Side-chain replacements in a minibinder against a Chthonomonas glutaredoxin

The target is a glutaredoxin-related protein from Chthonomonas.

Target sequence: MIVVYSTAWCPDCLRARQVLKEAEVDFVEIDIERTPCAEEAMRAVNGNVGKVPTILIEAIPEERLVLVEPSDKELREVLAAYKRRREEGELGGRC

Starting binder sequence: SNGPPILTADQKEEIVKKLKAAGFDETKVKKMVNVVNYVPELLKDQVDMMTAKEIEALRVIYDVLREKFPDVVKEHGLDEVFEAVFAAQ

Every structure and outcome here comes from computation, and no affinity has been measured.

Is the mutant with V35->T and Q46->N a gain, a loss or neutral for predicted binding? A gain. In binder helix 2, V35 lies against target W9, P11 and L14, whereas T35 keeps only W9. In helix 3, the shorter N46 trades glutamine's packing and backbone hydrogen bond at target W9 for packing on target L14 and a hydrogen bond to target R17. Binder D45 gains a backbone hydrogen bond to target K21, and binder D48 a salt bridge to target R17. This wider polar footprint may explain the gain, and the mutant becomes the parent sequence.

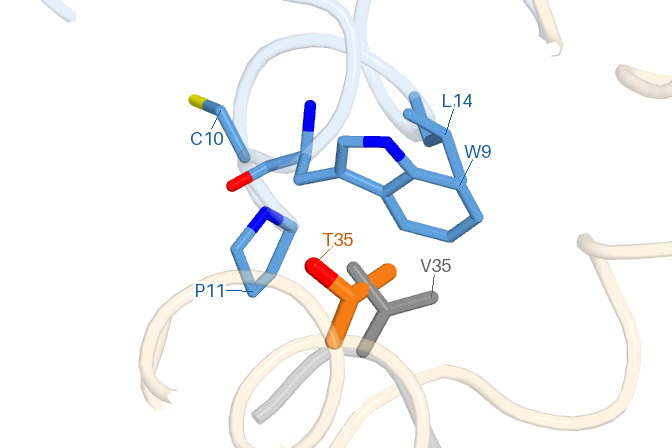
V35->T beside target W9, C10, P11 and L14, with the old side chain gray, the new one orange and target residues blue. The close-ups each come from a single predicted structure, whose polar contacts are dashed; the description keeps to bonds found in a majority of the models.

Assume N2->E and L58->K are introduced. Is binding predicted to drop? Yes, steeply, and no reliable complex emerges. Binder N2 only grazes target R15, but L58 in helix 4 rests against target W9. Placing a charge on that large hydrophobic ring is the likelier problem.

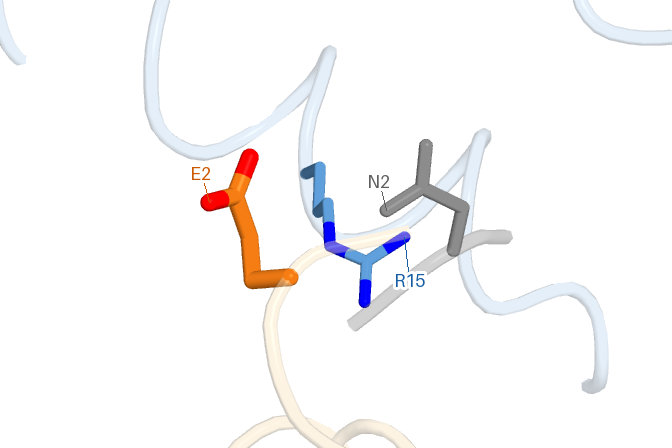
N2->E near target R15, overlaid on the parent pose.

Is predicted binding preserved, improved or reduced following K31->Q and T51->Y? Improved. Binder position 31 gives up its salt bridge to target E33, but binder K28 forms one instead. In a binder loop, T51 hardly reaches target R34, while Y51 packs against it, as aromatic rings often do with arginine. Binder V39 also reaches target L14, and binder M49 target E29. The tyrosine may supply the benefit, though it is not tested alone. Both replacements enter the parent sequence.

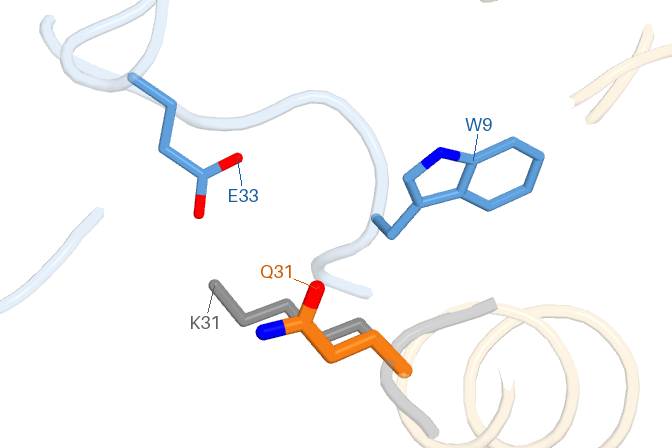
K31->Q beside target W9 and E33.

True or false: compared with the parent sequence, L43->D with Y51->L changes predicted binding very little. False; it deteriorates sharply, leaving no dependable pose. Binder L43 only brushes target W9 and L14, but aspartate would bring a charge near these nonpolar groups. Leucine at 51 also removes the ring lying on target R34. Either could be responsible.

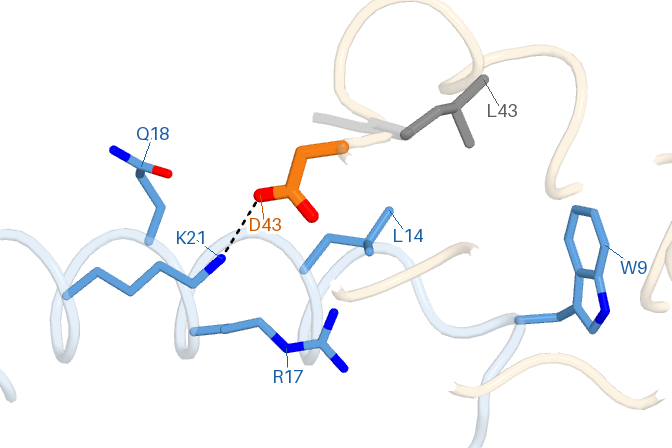
L43->D with target W9, L14, R17, Q18 and K21.

Could N2->Q and D48->N cost the binder some of its predicted grip? Yes, a great deal, and its placement becomes uncertain. In the parent sequence, N2 hydrogen-bonds to target R15 and D48 pairs with target R17. A longer amide might miss the former, and a neutral one cannot form a salt bridge, but these contacts do not readily explain so large a loss.

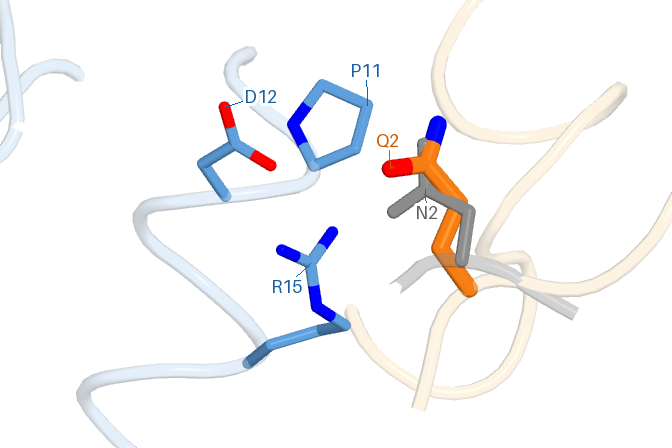
N2->Q near target P11, D12 and R15, overlaid on the parent pose.

Does combining K28->R, D48->E, M49->P and E54->R count as a predicted gain, a loss or neither? A heavy loss, with no trustworthy pose. The replacements at 28 and 48 conserve charge. Proline, however, may distort binder helix 3 where M49 touches target A8, E29 and D31 and makes a backbone hydrogen bond to target R34. Binder E54 hydrogen-bonds to target W9 and forms a salt bridge with target R34, which arginine would probably repel.

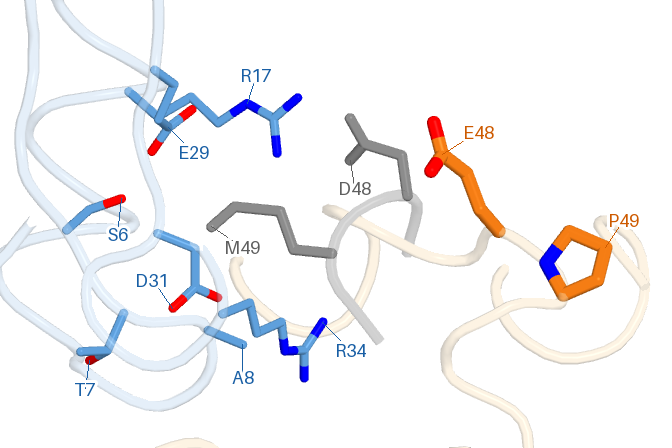
M49->P and D48->E near target A8, R17, E29, D31 and R34, overlaid on the parent pose.

Suppose the binder receives A22->K, Y38->L, D48->Y and M50->F. Is binding predicted to drop? No, it is predicted to rise. Binder position 22 has no steady target contact either way, and L38 covers target P11 as tyrosine does. Y48 surrenders the salt bridge to target R17, so that pairing appears dispensable. In the loop, binder M50 touches target W9, while F50 covers target A8 too, and binder T35 now reaches target L14. Fuller nonpolar packing is a plausible cause, although no single replacement can be credited. All four join the parent sequence.

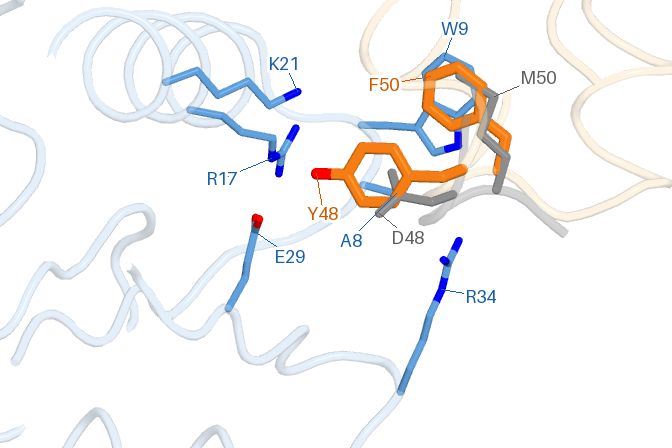
M50->F and D48->Y with target A8, W9, R17, K21, E29 and R34.

Do N2->P and F50->W preserve, improve or reduce predicted binding? They roughly preserve it. Binder P2 still lies against target R15 without asparagine's hydrogen bond, suggesting that the bond is not essential. Binder W50 stays on target W9 and exchanges packing on target A8 for a hydrogen bond to its backbone. A larger ring evidently fits, but the parent sequence is retained.

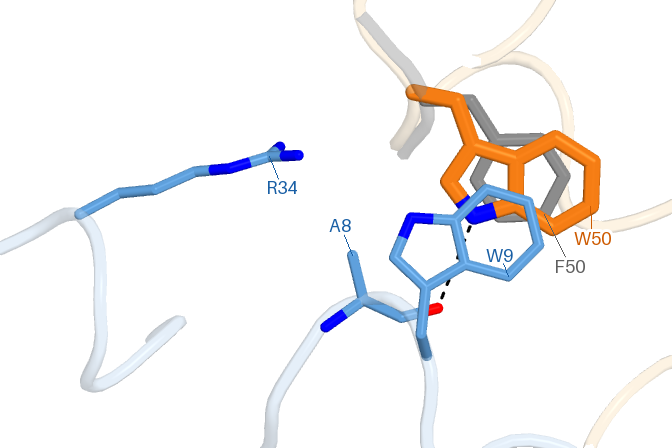
F50->W beside target A8, W9 and R34.

True or false: Q31->Y, D45->N, M49->S and F50->Y together leave predicted binding much as it is. False; it falls severely, and the complex cannot be modelled with confidence. Binder Q31 makes only glancing contact, and D45 bonds to target K21 through backbone. Serine is probably too small to reproduce the packing of binder M49 on target A8 and R17. Tyrosine at 50 adds a hydroxyl that may lack a partner, though the tolerated tryptophan argues against bulk alone as the problem.

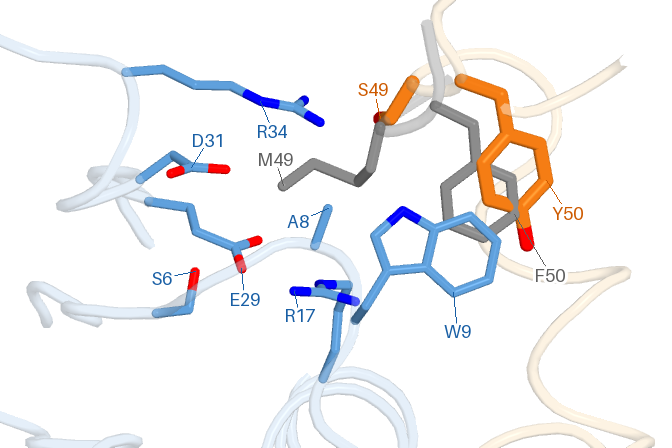
M49->S and F50->Y near target A8, W9, R17 and R34, overlaid on the parent pose.

Might S1->E and L58->W loosen the predicted grip? Yes, drastically, with no credible pose remaining. Binder S1 scarcely meets target R15 and D72, whereas L58 packs against target W9. Tryptophan is hydrophobic too, but may crowd a space that leucine already fills.

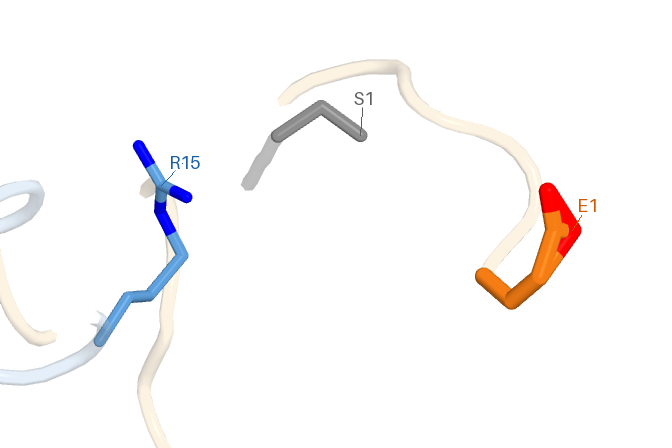
S1->E near target R15, overlaid on the parent pose.

How should the M49->K and Y51->T mutant be classed for predicted binding: gain, loss or neutral? Loss. Binder K49 keeps the packing on target A8 and the backbone bond to target R34. It gains a salt bridge to target E29, but brings its positive charge close to target R17. Binder T51 largely loses touch with target R34, and the contacts of binder T35 with target L14 and binder D45 with target K21 disappear. Repulsion and thinner packing seem to outweigh both the salt bridge and a new hydrogen bond from binder N46 to the backbone of target A8.

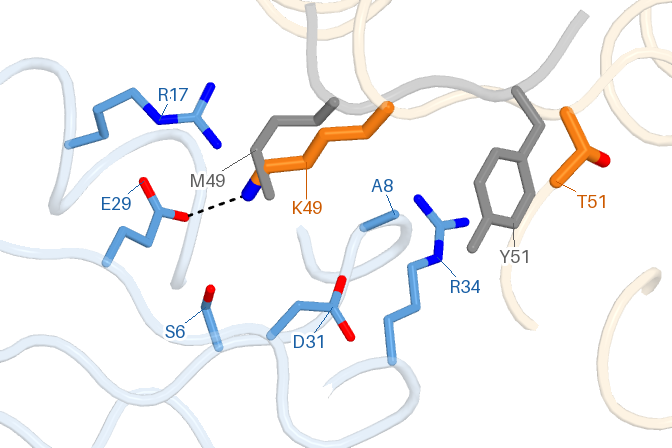
M49->K and Y51->T with target A8, R17, E29, D31 and R34.

Assume N2->D, Y51->H, E54->K and L58->I are made together. Is binding predicted to fall? Yes, greatly, and no pose is convincing. Lysine at binder position 54 turns an attraction to target R34 into a likely repulsion, while histidine at 51 offers that arginine a smaller ring. The replacements at 2 and 58 may also disturb contacts with target R15 and W9, respectively.

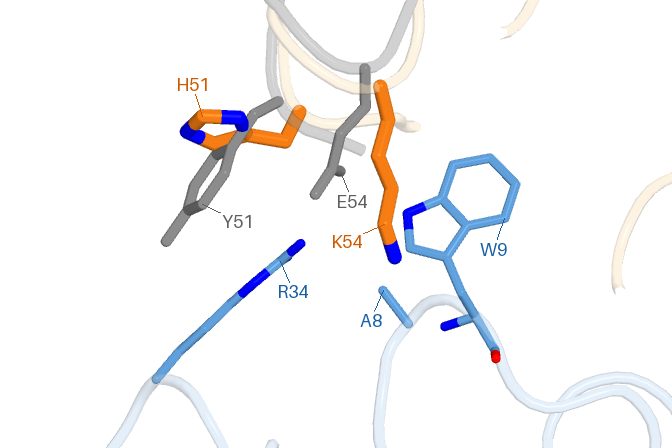
E54->K and Y51->H near target A8, W9 and R34, overlaid on the parent pose.

With L42->K and M49->E, is predicted binding preserved, improved or reduced? Greatly reduced, without a well-defined complex. L42 in binder helix 3 nestles against target L14, R15 and Q18, where lysine would put a charge beside both a leucine and an arginine. Glutamate at 49 might attract target R17, but target E29 is nearby too. Such mixed surroundings may suit neutral methionine better than either charge.

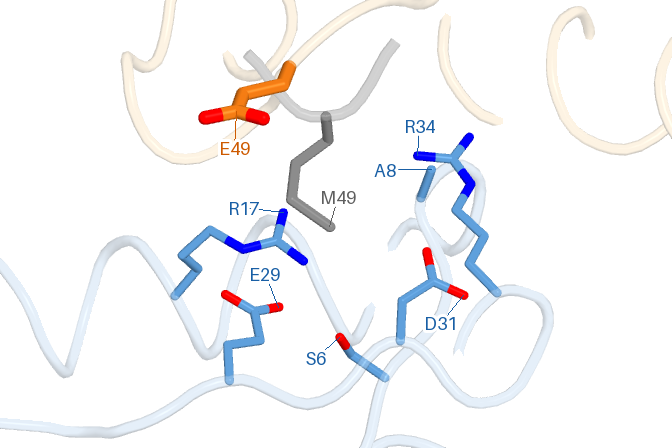
M49->E near target A8, R17, E29, D31 and R34, overlaid on the parent pose.

True or false: M32->H, N34->K, L43->I and F50->T have little combined effect on predicted binding. False; it worsens dramatically, and the binder has no assured position. Binder N34 and L43 touch the target only lightly, but M32 and F50 both flank target W9. More polar side chains at those two positions probably strip away its hydrophobic cover.

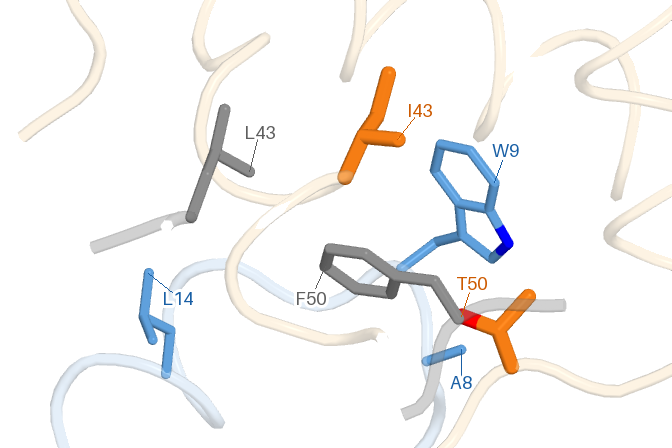
F50->T and L43->I with target A8, W9 and L14.

Could N2->L and E54->Q weaken the binder's predicted hold? Yes, severely, leaving the pose unresolved. Binder L2 cannot hydrogen-bond to target R15 through its side chain, but neither can the tolerated proline. Suspicion therefore falls on position 54, where glutamine keeps the shape of glutamate but lacks the charge that pairs with target R34.

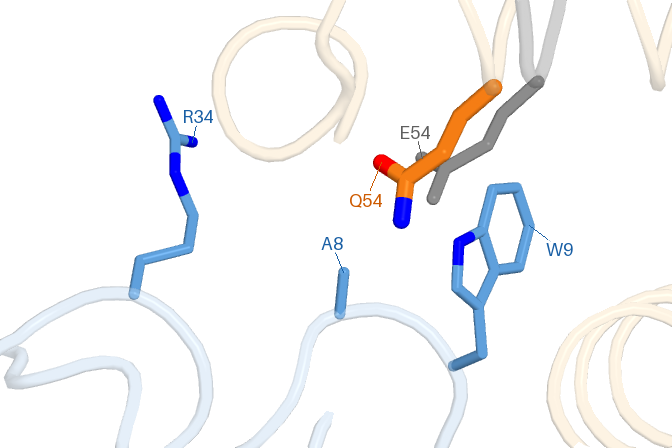
E54->Q beside target A8, W9 and R34.

Is the mutant carrying S1->P, L43->M, M49->L and F50->L a predicted gain, a loss or neutral? A large loss. Binder positions 1 and 43 remain marginal contacts. L49 keeps the backbone bond to target R34 but no longer packs on target A8 or R17, and L50 holds target W9 but loses A8. Binder T35 and V39 also lose their packing on target L14, as does binder N2 on target R15. Hydrophobicity alone seems insufficient, since leucine has neither methionine's reach nor phenylalanine's broad face.

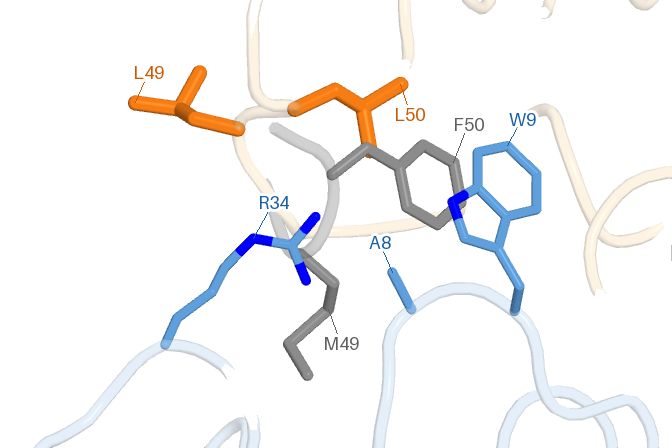
M49->L and F50->L with target A8, W9 and R34, the parent binder overlaid on the mutant pose.

Suppose Q31->R, F50->Y, E54->F and L58->E are introduced. Is a drop in binding predicted? Yes, a steep one, with no reliable arrangement of the chains. Phenylalanine at binder position 54 can make neither the hydrogen bond to target W9 nor the salt bridge to target R34. Glutamate at 58 also puts a charge where leucine meets target W9. Both are plausible causes, though the other replacements are not cleared.

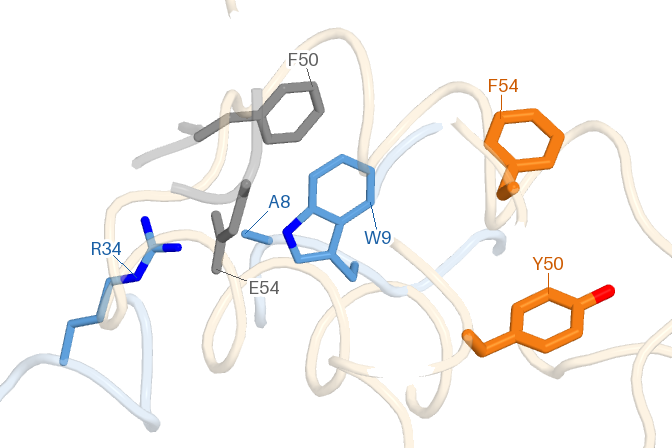
F50->Y and E54->F near target A8, W9 and R34, overlaid on the parent pose.

Is predicted binding preserved, improved or reduced after N34->S and E54->L? Strongly reduced, and the pose is again in doubt. Binder N34 only skims target P11, so the likelier cause is the loss of the polar bonds from binder E54 to target W9 and R34. Every mutant replacing this glutamate fares badly, although none replaces it alone.

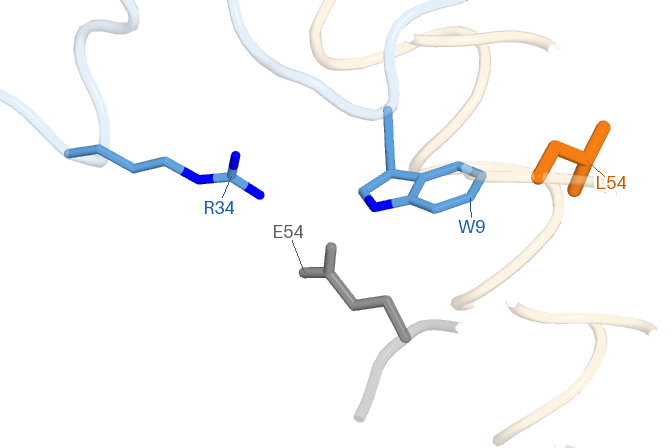
E54->L near target W9 and R34, overlaid on the parent pose.

The best design carries A22->K, K31->Q, V35->T, Y38->L, Q46->N, D48->Y, M50->F and T51->Y. It is predicted to bind far better than the starting binder, with a confidently modelled interface.

Final binder sequence: SNGPPILTADQKEEIVKKLKAKGFDETKVKQMVNTVNLVPELLKDNVYMFYAKEIEALRVIYDVLREKFPDVVKEHGLDEVFEAVFAAQ

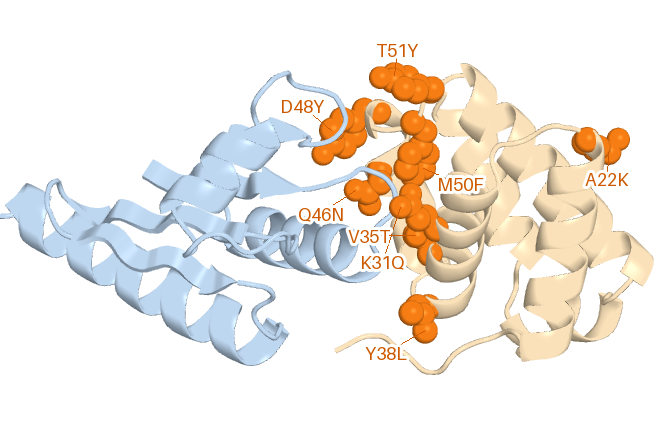
The final complex, with the target pale blue, the binder pale orange and side chains that differ from the start as orange spheres.

The predictions favor a binder that encloses target W9, using K28, M32, T35, L58 and a large hydrophobic residue at 50, either phenylalanine or tryptophan. Binder L38, V39 and L42 extend that nonpolar cover across target P11, L14 and R15. Binder M49 supplies a long, neutral side chain between target A8 and R17. Among polar contacts, the predictions favor glutamate at 54 linking target W9 and R34, asparagine at 46 for target R17, and lysine at 28 for target E33, with tyrosine at 51 lying against target R34.

They disfavor charges at binder positions 42, 43, 49 and 58, small or polar residues at 32 and 50, reshaping M49 or L58, and removing the acid at 54. Because every mutant combines replacements, these preferences are inferences from the overall pattern.